User: The target is a bacterial protein containing a translation elongation factor EFTu/EF1A C-terminal domain. What site does this 93-residue minibinder cover?

Target sequence: MIGTDENRAVLHVEVIFWGGKRKSPPSLVSGKYSPHFVVTGTTEYLGVCFLDGTERCAFDETALGNAQPLYPDTIDYAPLENNAEFLIYEGAKVVGKGRVLGRTVPYQVKQQRK

Starting binder: SKLKRAIRKLIKAAKKYLKALVKGYEDGDPNSKKVKRLKKRFNKAKKRFLALSGQLPGKYKDLIDDLKNFEVEDEDTVALLDQIIVHLQKILQ

The two are predicted to dock like this:
Amino acid sequence: MIGTDENRAVLHVEVIFWGGKRKSPPSLVSGKYSPHFVVTGTTEYLGVCFLDGTERCAFDETALGNAQPLYPDTIDYAPLENNAEFLIYEGAKVVGKGRVLGRTVPYQVKQQRK
Amino acid sequence: SKLKRAIRKLIKAAKKYLKALVKGYEDGDPNSKKVKRLKKRFNKAKKRFLALSGQLPGKYKDLIDDLKNFEVEDEDTVALLDQIIVHLQKILQ
């Protein structure tokens, strides 16, 4: 999917961040949280940046988020299909899990990542 | 090549800095003397790589921009450093 509009699709996800892995849950709304997703049964690290979502995440509670592929010109985000389950990585540390609820291809106006 | 050597040195420095940052946040001391020293080494390797980064294809523009603007503000921003490391490794493959 590299080089296609589909590889830039915003990922609508549900996520759970586990306690004991971080001092506090990450912010999904700051525009500064960029973890990897690793789809269950795969080894590819798929980098994303959260655009928005649940304003105050709590550990071990489901939150909703919209995540943008971080490097869509060089990484293939095809594994993050609807209903794909994934782990959330910060380096080697697994901090939670999630599932893809949907994908929305951006309109013709190029999205600003930062 | 000079570019590939600069990338390998940057990856090495970035991995050490990341490891120290992760431990620093776990221990409640993310601005320790060790973290500051490794930040300095990382920034030196970053500067050398950025000087050569014009040789990379345009598809790496977002990676280069993220590296230029990278600053650790909190535990959330530390995750981006690992993204940069993984992506730099892909360039060498």
């Amino acid at each position: 999917m590299i080089g296609t509009d589909e590889n830039r699709a915003v990922l609508h996800v549900e996520v759970i961040f586990w306690g004991g892995k971080r001092k506090s849950p990450p912010s999904l709304v700051s525009g500064k949280y960029s973890p990897h997703f690793v789809v269950t049964g795969t080894t590819e690290y798929l980098g994303v940046c959260f655009l928005d979502g649940t304003e105050r995440c709590a550990f071990d509670e489901t939150a909703l988020g919209n995540a943008q592929p971080l490097y869509p010109d060089t990484i293939d985000y095809a594994p993050l299909e609807n209903n794909a389950e994934f782990l959330i990585y910060e380096g080697a540390k697994v901090v939670g899990k999630g599932r893809v609820l949907g994908r929305t291809v951006p309109y013709q106006v190029k999205q600003q990542r930062k | 090549s000079k570019l590939k050597r600069a990338i390998r040195k940057l990856i090495k420095a970035a991995k050490k800095y990341l490891k120290a940052l992760v431990k620093g946040y776990e221990d409640g001391d993310p601005n320790s003397k060790k973290v500051k020293r490794l930040k300095k080494r990382f920034n030196k390797a970053k500067k050398r790589f950025l000087a050569l980064s014009g040789q990379l294809p345009g598809k790496y523009k977002d990676l280069i921009d993220d590296l230029k603007n990278f600053e650790v503000e909190d535990e959330d921003t530390v995750a981006l450093l690992d993204q940069i490391i993984v992506h730099l490794q892909k360039i060498l493959q």

Model: The site is mostly loops, including target Arg22, Ser27, Lys32 to Pro35 and Leu70 to Ile75, with His36 on a strand and Arg113 on a helix. The binder meets it mainly through helices 3 and 4. All structures and effects on binding here are computed predictions, not laboratory measurements. Each mutant is compared with the baseline, the best design so far.

User: Rate Asp66Gln: helps, hurts, or neutral?

Model: It hurts badly in the prediction. Binder Asp66, on helix 3, hydrogen-bonds to target Tyr71 and forms a salt bridge with Arg113. Glutamine keeps the hydrogen bond but loses the bridge, suggesting that the charge matters.

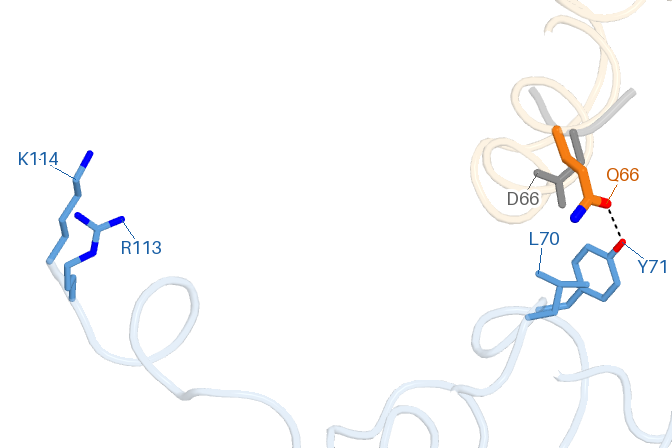
Asp66Gln, with the old side chain gray, the new one orange, and target Leu70, Tyr71, Arg113 and Lys114 blue. Each close-up shows one of several predicted models, with close polar atoms joined by dashes; a bond that most other predictions lack is treated as absent in the text.

User: Would Gln83Asn make the binder better?

Model: Probably, yes, and this mutant becomes the baseline. On helix 4, both amides hydrogen-bond to target His36 and the backbone of Ser34 and Pro35. Asparagine gives up packing against Ser34 and Gly47, but its shorter chain may make the same bonds with less flexibility to lose.

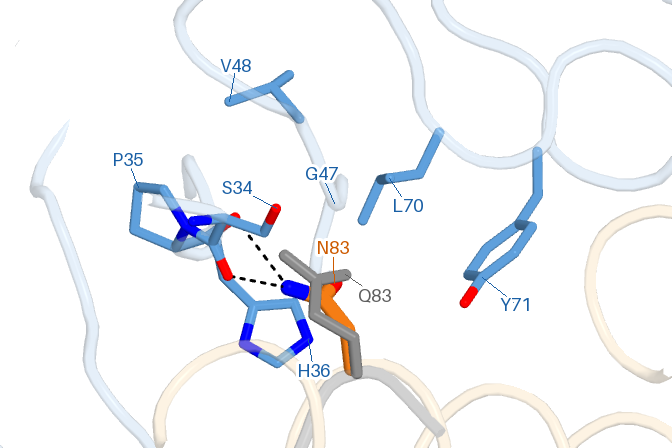
Gln83Asn beside target Ser34, Pro35, His36 and Leu70.

User: Is the effect of Asp66Asn on affinity positive, negative, or null?

Model: Strongly negative, as modelled. Asparagine still hydrogen-bonds to target Tyr71, but loses the packing against it and the Arg113 salt bridge. Since its shape is so close to aspartate's, the missing charge is the likely cause.

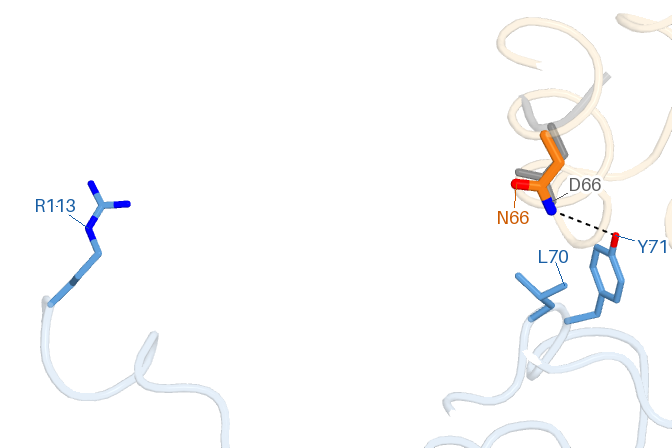
Asp66Asn with target Leu70, Tyr71 and Arg113.

User: Is Asn83Arg tolerated without loss of affinity?

Model: No, predicted affinity falls sharply. Asparagine fits against target Ser34, Pro35 and His36, whereas arginine cannot be placed reliably. It may be too long for the space, though its contacts remain uncertain.

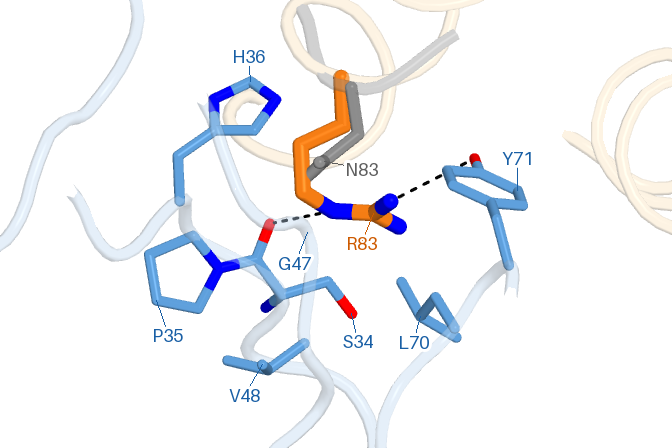
Asn83Arg near target Ser34, Pro35 and His36.

User: Does Asp82Glu leave binding intact?

Model: No, it impairs predicted binding. Both side chains lie against target His36 and Gly91 from helix 4, but only aspartate hydrogen-bonds to His36. The extra carbon may misplace the carboxylate. Binder Lys90 also loses touch with target Ile75.

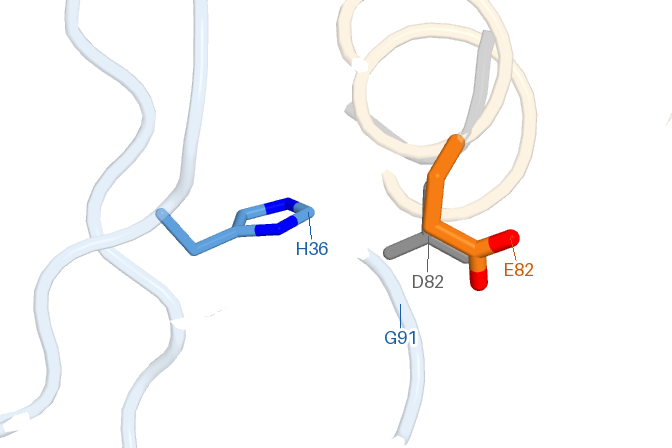
Asp82Glu beside target His36 and Gly91.

User: Should Val86Ile be considered a gain-of-binding variant?

Model: No, computed binding is about the same, so valine stays. On helix 4, it only grazes target His36 and Tyr45, while isoleucine rests against both. Binder Asp82 loses its hydrogen bond to His36, however, which may cancel the benefit.

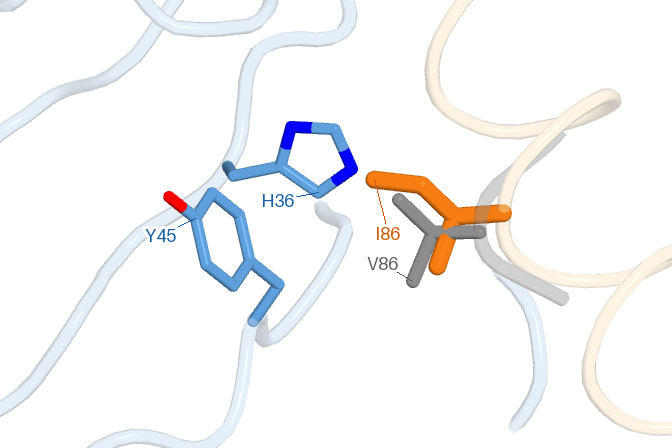
Val86Ile with target His36 and Tyr45.

User: Rate Asp66Lys: helps, hurts, or neutral?

Model: It is predicted to hurt severely. Lysine touches target Leu70 but loses both the Tyr71 hydrogen bond and the Arg113 salt bridge. A positive charge is probably unwelcome near that arginine.

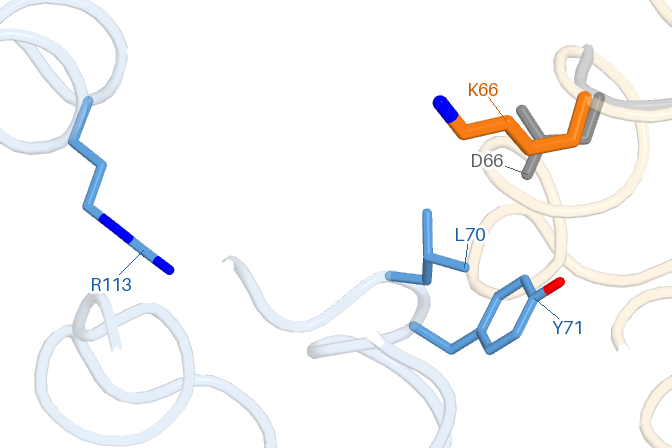
Asp66Lys near target Leu70, Tyr71 and Arg113.

User: Would His87Trp make the binder better?

Model: Probably not; it looks far worse. Either ring, on helix 4, sits against target Tyr71, Thr74 and Ile75 and hydrogen-bonds to Thr74, so these contacts don't explain the drop. The added bulk may disturb the wider fit, as binder Leu80 loses contact with target Leu70.

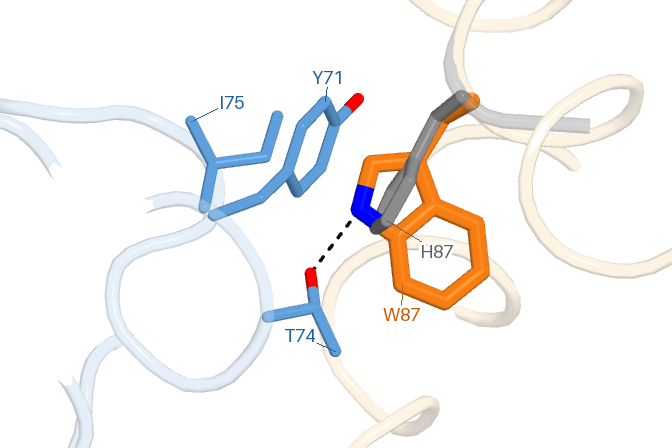
His87Trp among target Tyr71, Thr74 and Ile75.

User: Is the effect of Asn83His on affinity positive, negative, or null?

Model: Negative, with a large predicted loss. Histidine keeps the hydrogen bonds to target Ser34, Pro35 and His36 and adds packing against Ser34, Pro35 and Gly47. Those extra contacts may reflect crowding by a rigid ring.

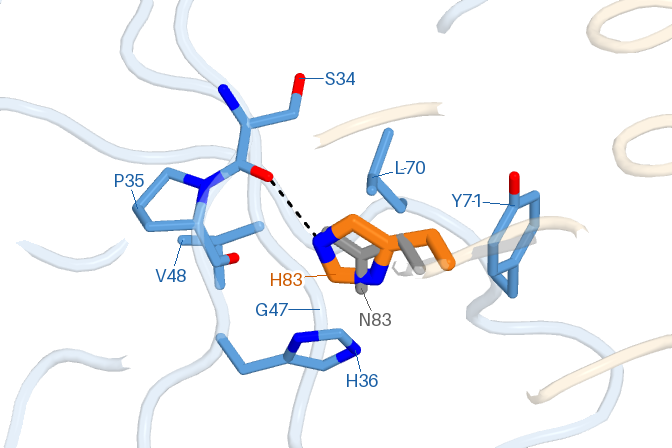
Asn83His beside target Ser34, Pro35, His36 and Gly47.

User: Is Asp76Ser tolerated without loss of affinity?

Model: No, affinity is expected to drop. Binder Asp76, on helix 4, forms a salt bridge with target Arg22, hydrogen-bonds to the Ser27 backbone and touches Pro26 and Tyr33. Serine keeps Tyr33 and hydrogen-bonds to Arg22, but seems too short to reach Pro26 and Ser27.

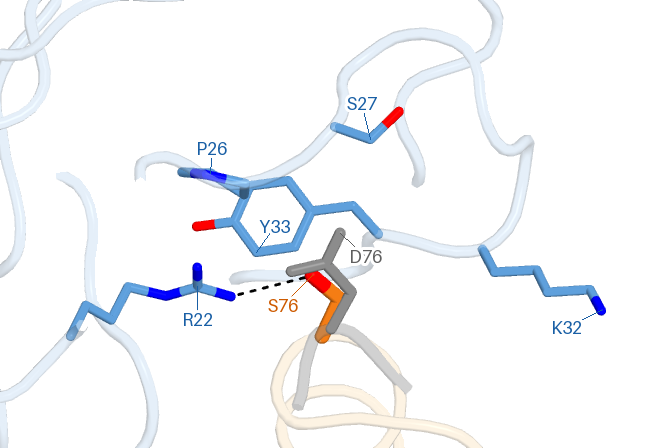
Asp76Ser with target Arg22, Pro26, Ser27 and Tyr33.

User: Does Leu67Val leave binding intact?

Model: Yes, and it improves predicted binding, so it joins Gln83Asn in the baseline. Neither residue at this helix 3 position touches the target consistently, so contacts offer no explanation. Valine might alter how the binder's own helices settle together.

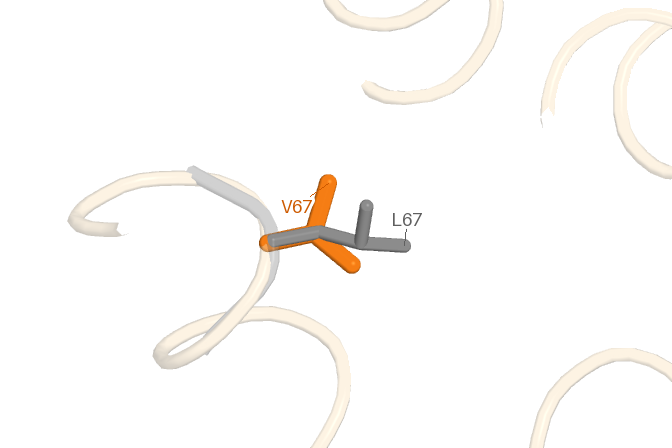
Leu67Val, with no target residue near enough to draw.

User: Should Asp76Asn be considered a gain-of-binding variant?

Model: No, the modelled effect is neutral, and aspartate stays. Asparagine loses the salt bridge to target Arg22 and the packing against Pro26 and Tyr33, yet keeps the Ser27 backbone hydrogen bond. Serine lacks that bond, so it may matter more than the charge.

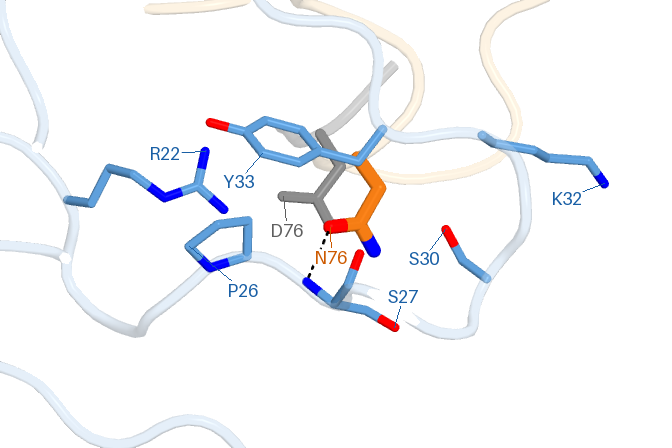
Asp76Asn near target Arg22, Pro26, Ser27 and Tyr33.

User: Rate Leu80Gln: helps, hurts, or neutral?

Model: It hurts, according to the prediction. Binder Leu80, on helix 4, nestles against target Ser34 and Leu70. Glutamine trades the Leu70 contact for a hydrogen bond to Tyr71, apparently a poor substitute for hydrophobic packing.

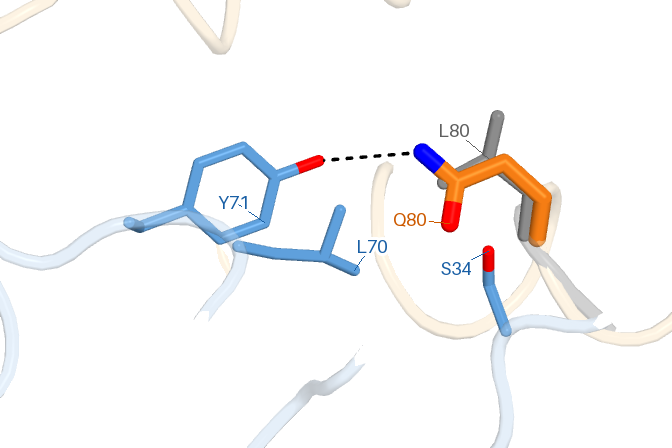
Leu80Gln beside target Ser34, Leu70 and Tyr71.

User: Would Leu63Tyr make the binder better?

Model: Probably not; it looks much worse. Both residues meet target Tyr71 from helix 3, but in the mutant, binder His87 no longer packs against target Thr74. The broad ring may push its neighbours out of place.

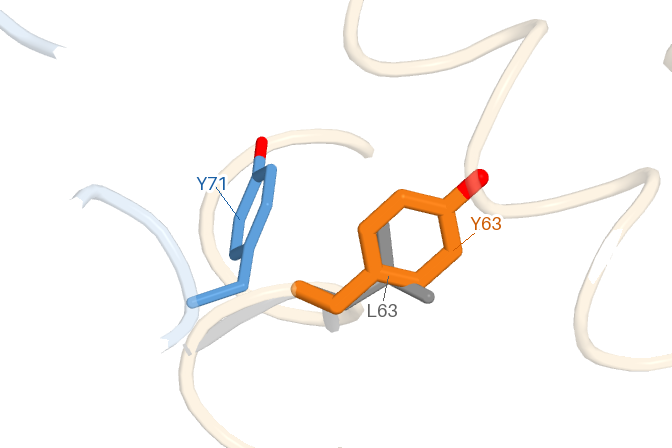
Leu63Tyr next to target Tyr71.

User: Is the effect of Asp76Ile on affinity positive, negative, or null?

Model: Negative, as computed. Isoleucine lies against target Pro26, Lys32 and Tyr33 but can neither pair with Arg22 nor hydrogen-bond to Ser27. Taken with serine and asparagine, this again points to the Ser27 bond.

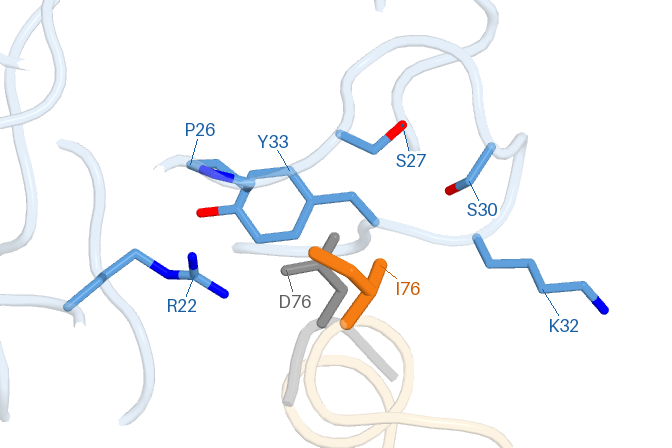
Asp76Ile among target Arg22, Pro26, Ser27, Lys32 and Tyr33.

User: Is Leu18Tyr tolerated without loss of affinity?

Model: Yes, and predicted affinity even improves, so the edit enters the baseline. Binder Leu18, on helix 1, has no lasting target contact. Tyrosine reaches target Gly91 and hydrogen-bonds to the backbone of Glu90 and Gly91, while binder Glu26 gains a salt bridge with target Lys93. The wider interface plausibly explains the gain.

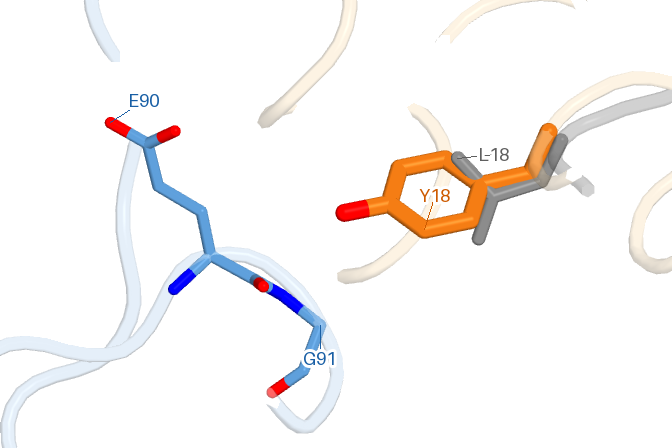
Leu18Tyr with target Glu90 and Gly91.

User: Does Leu63Met leave binding intact?

Model: Yes, it is essentially untouched in the prediction, and leucine stays. Methionine keeps the contact with target Tyr71. Its flexible chain probably adapts to a space that suits tyrosine's ring poorly.

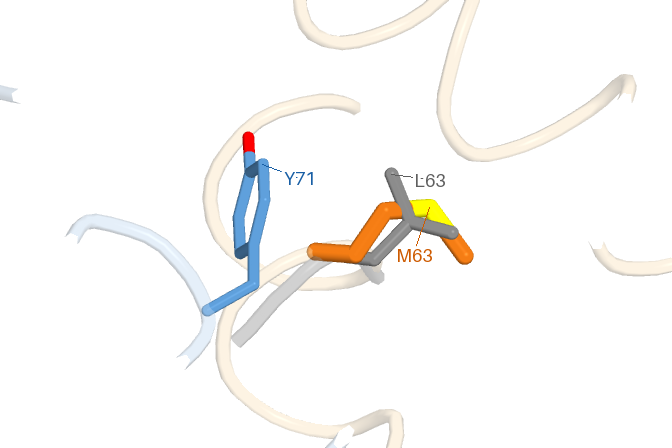
Leu63Met beside target Tyr71.

User: Should Thr77Asp be considered a gain-of-binding variant?

Model: No, the expected effect is neutral, so threonine stays. It touches target Lys32 from helix 4, and aspartate adds a salt bridge there, as does binder Asp74. Losses may offset these gains: binder Asp76 parts from target Pro26 and Tyr33, and binder Tyr18 loses its hydrogen bond to target Glu90.

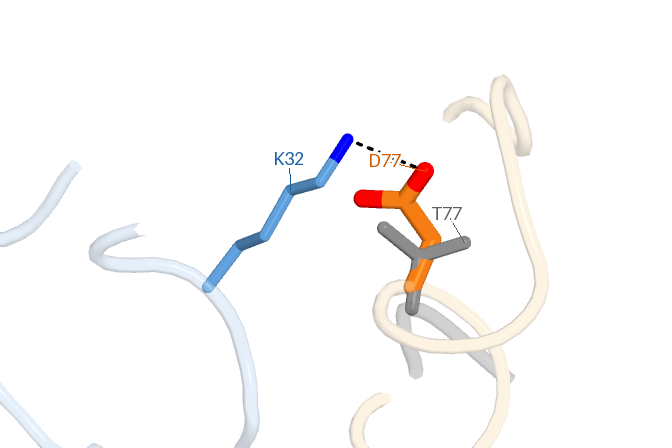
Thr77Asp next to target Lys32.

User: Which design is best overall?

Model: The one carrying Gln83Asn, Leu67Val and Leu18Tyr. It is predicted to be far better than the start, and its interface is modelled with confidence.

Final binder: SKLKRAIRKLIKAAKKYYKALVKGYEDGDPNSKKVKRLKKRFNKAKKRFLALSGQLPGKYKDLIDDVKNFEVEDEDTVALLDNIIVHLQKILQ

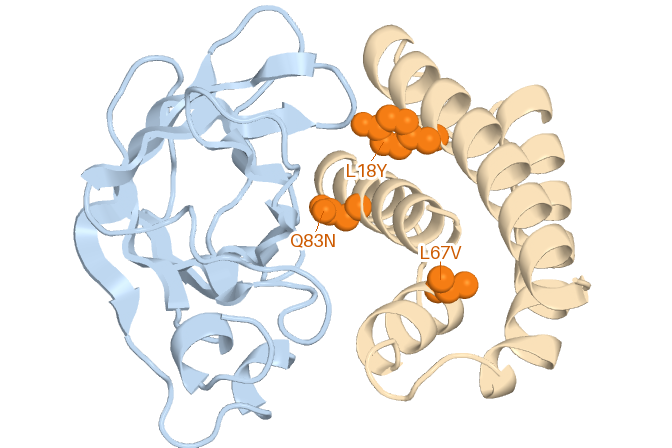
The final complex, with the target pale blue, the binder pale orange, and the Leu18Tyr, Leu67Val and Gln83Asn side chains as orange spheres.

User: What does this target want from a binder?

Model: On binder helix 3, the predictions favor a negative charge at 66, where aspartate links target Tyr71 and Arg113, and leucine or methionine at 63. Valine is preferred to leucine at 67, for unclear reasons.

On helix 4, they favor compact polar side chains: Asn83 for target His36 and the Ser34 and Pro35 backbone, Asp82 for His36, His87 for Thr74, and aspartate or asparagine at 76 for the Ser27 backbone. Binder Leu80 supplies hydrophobic packing against target Leu70, and Tyr18 on helix 1 extends the interface to target Glu90 and Gly91.

Extra packing at 86 and an added charge at 77 bring no predicted gain. The predictions argue against neutralizing or reversing the charge at 66, lengthening the acid at 82, making 80 polar, giving up the backbone hydrogen bond at 76, or putting bulkier side chains at 63, 83 and 87.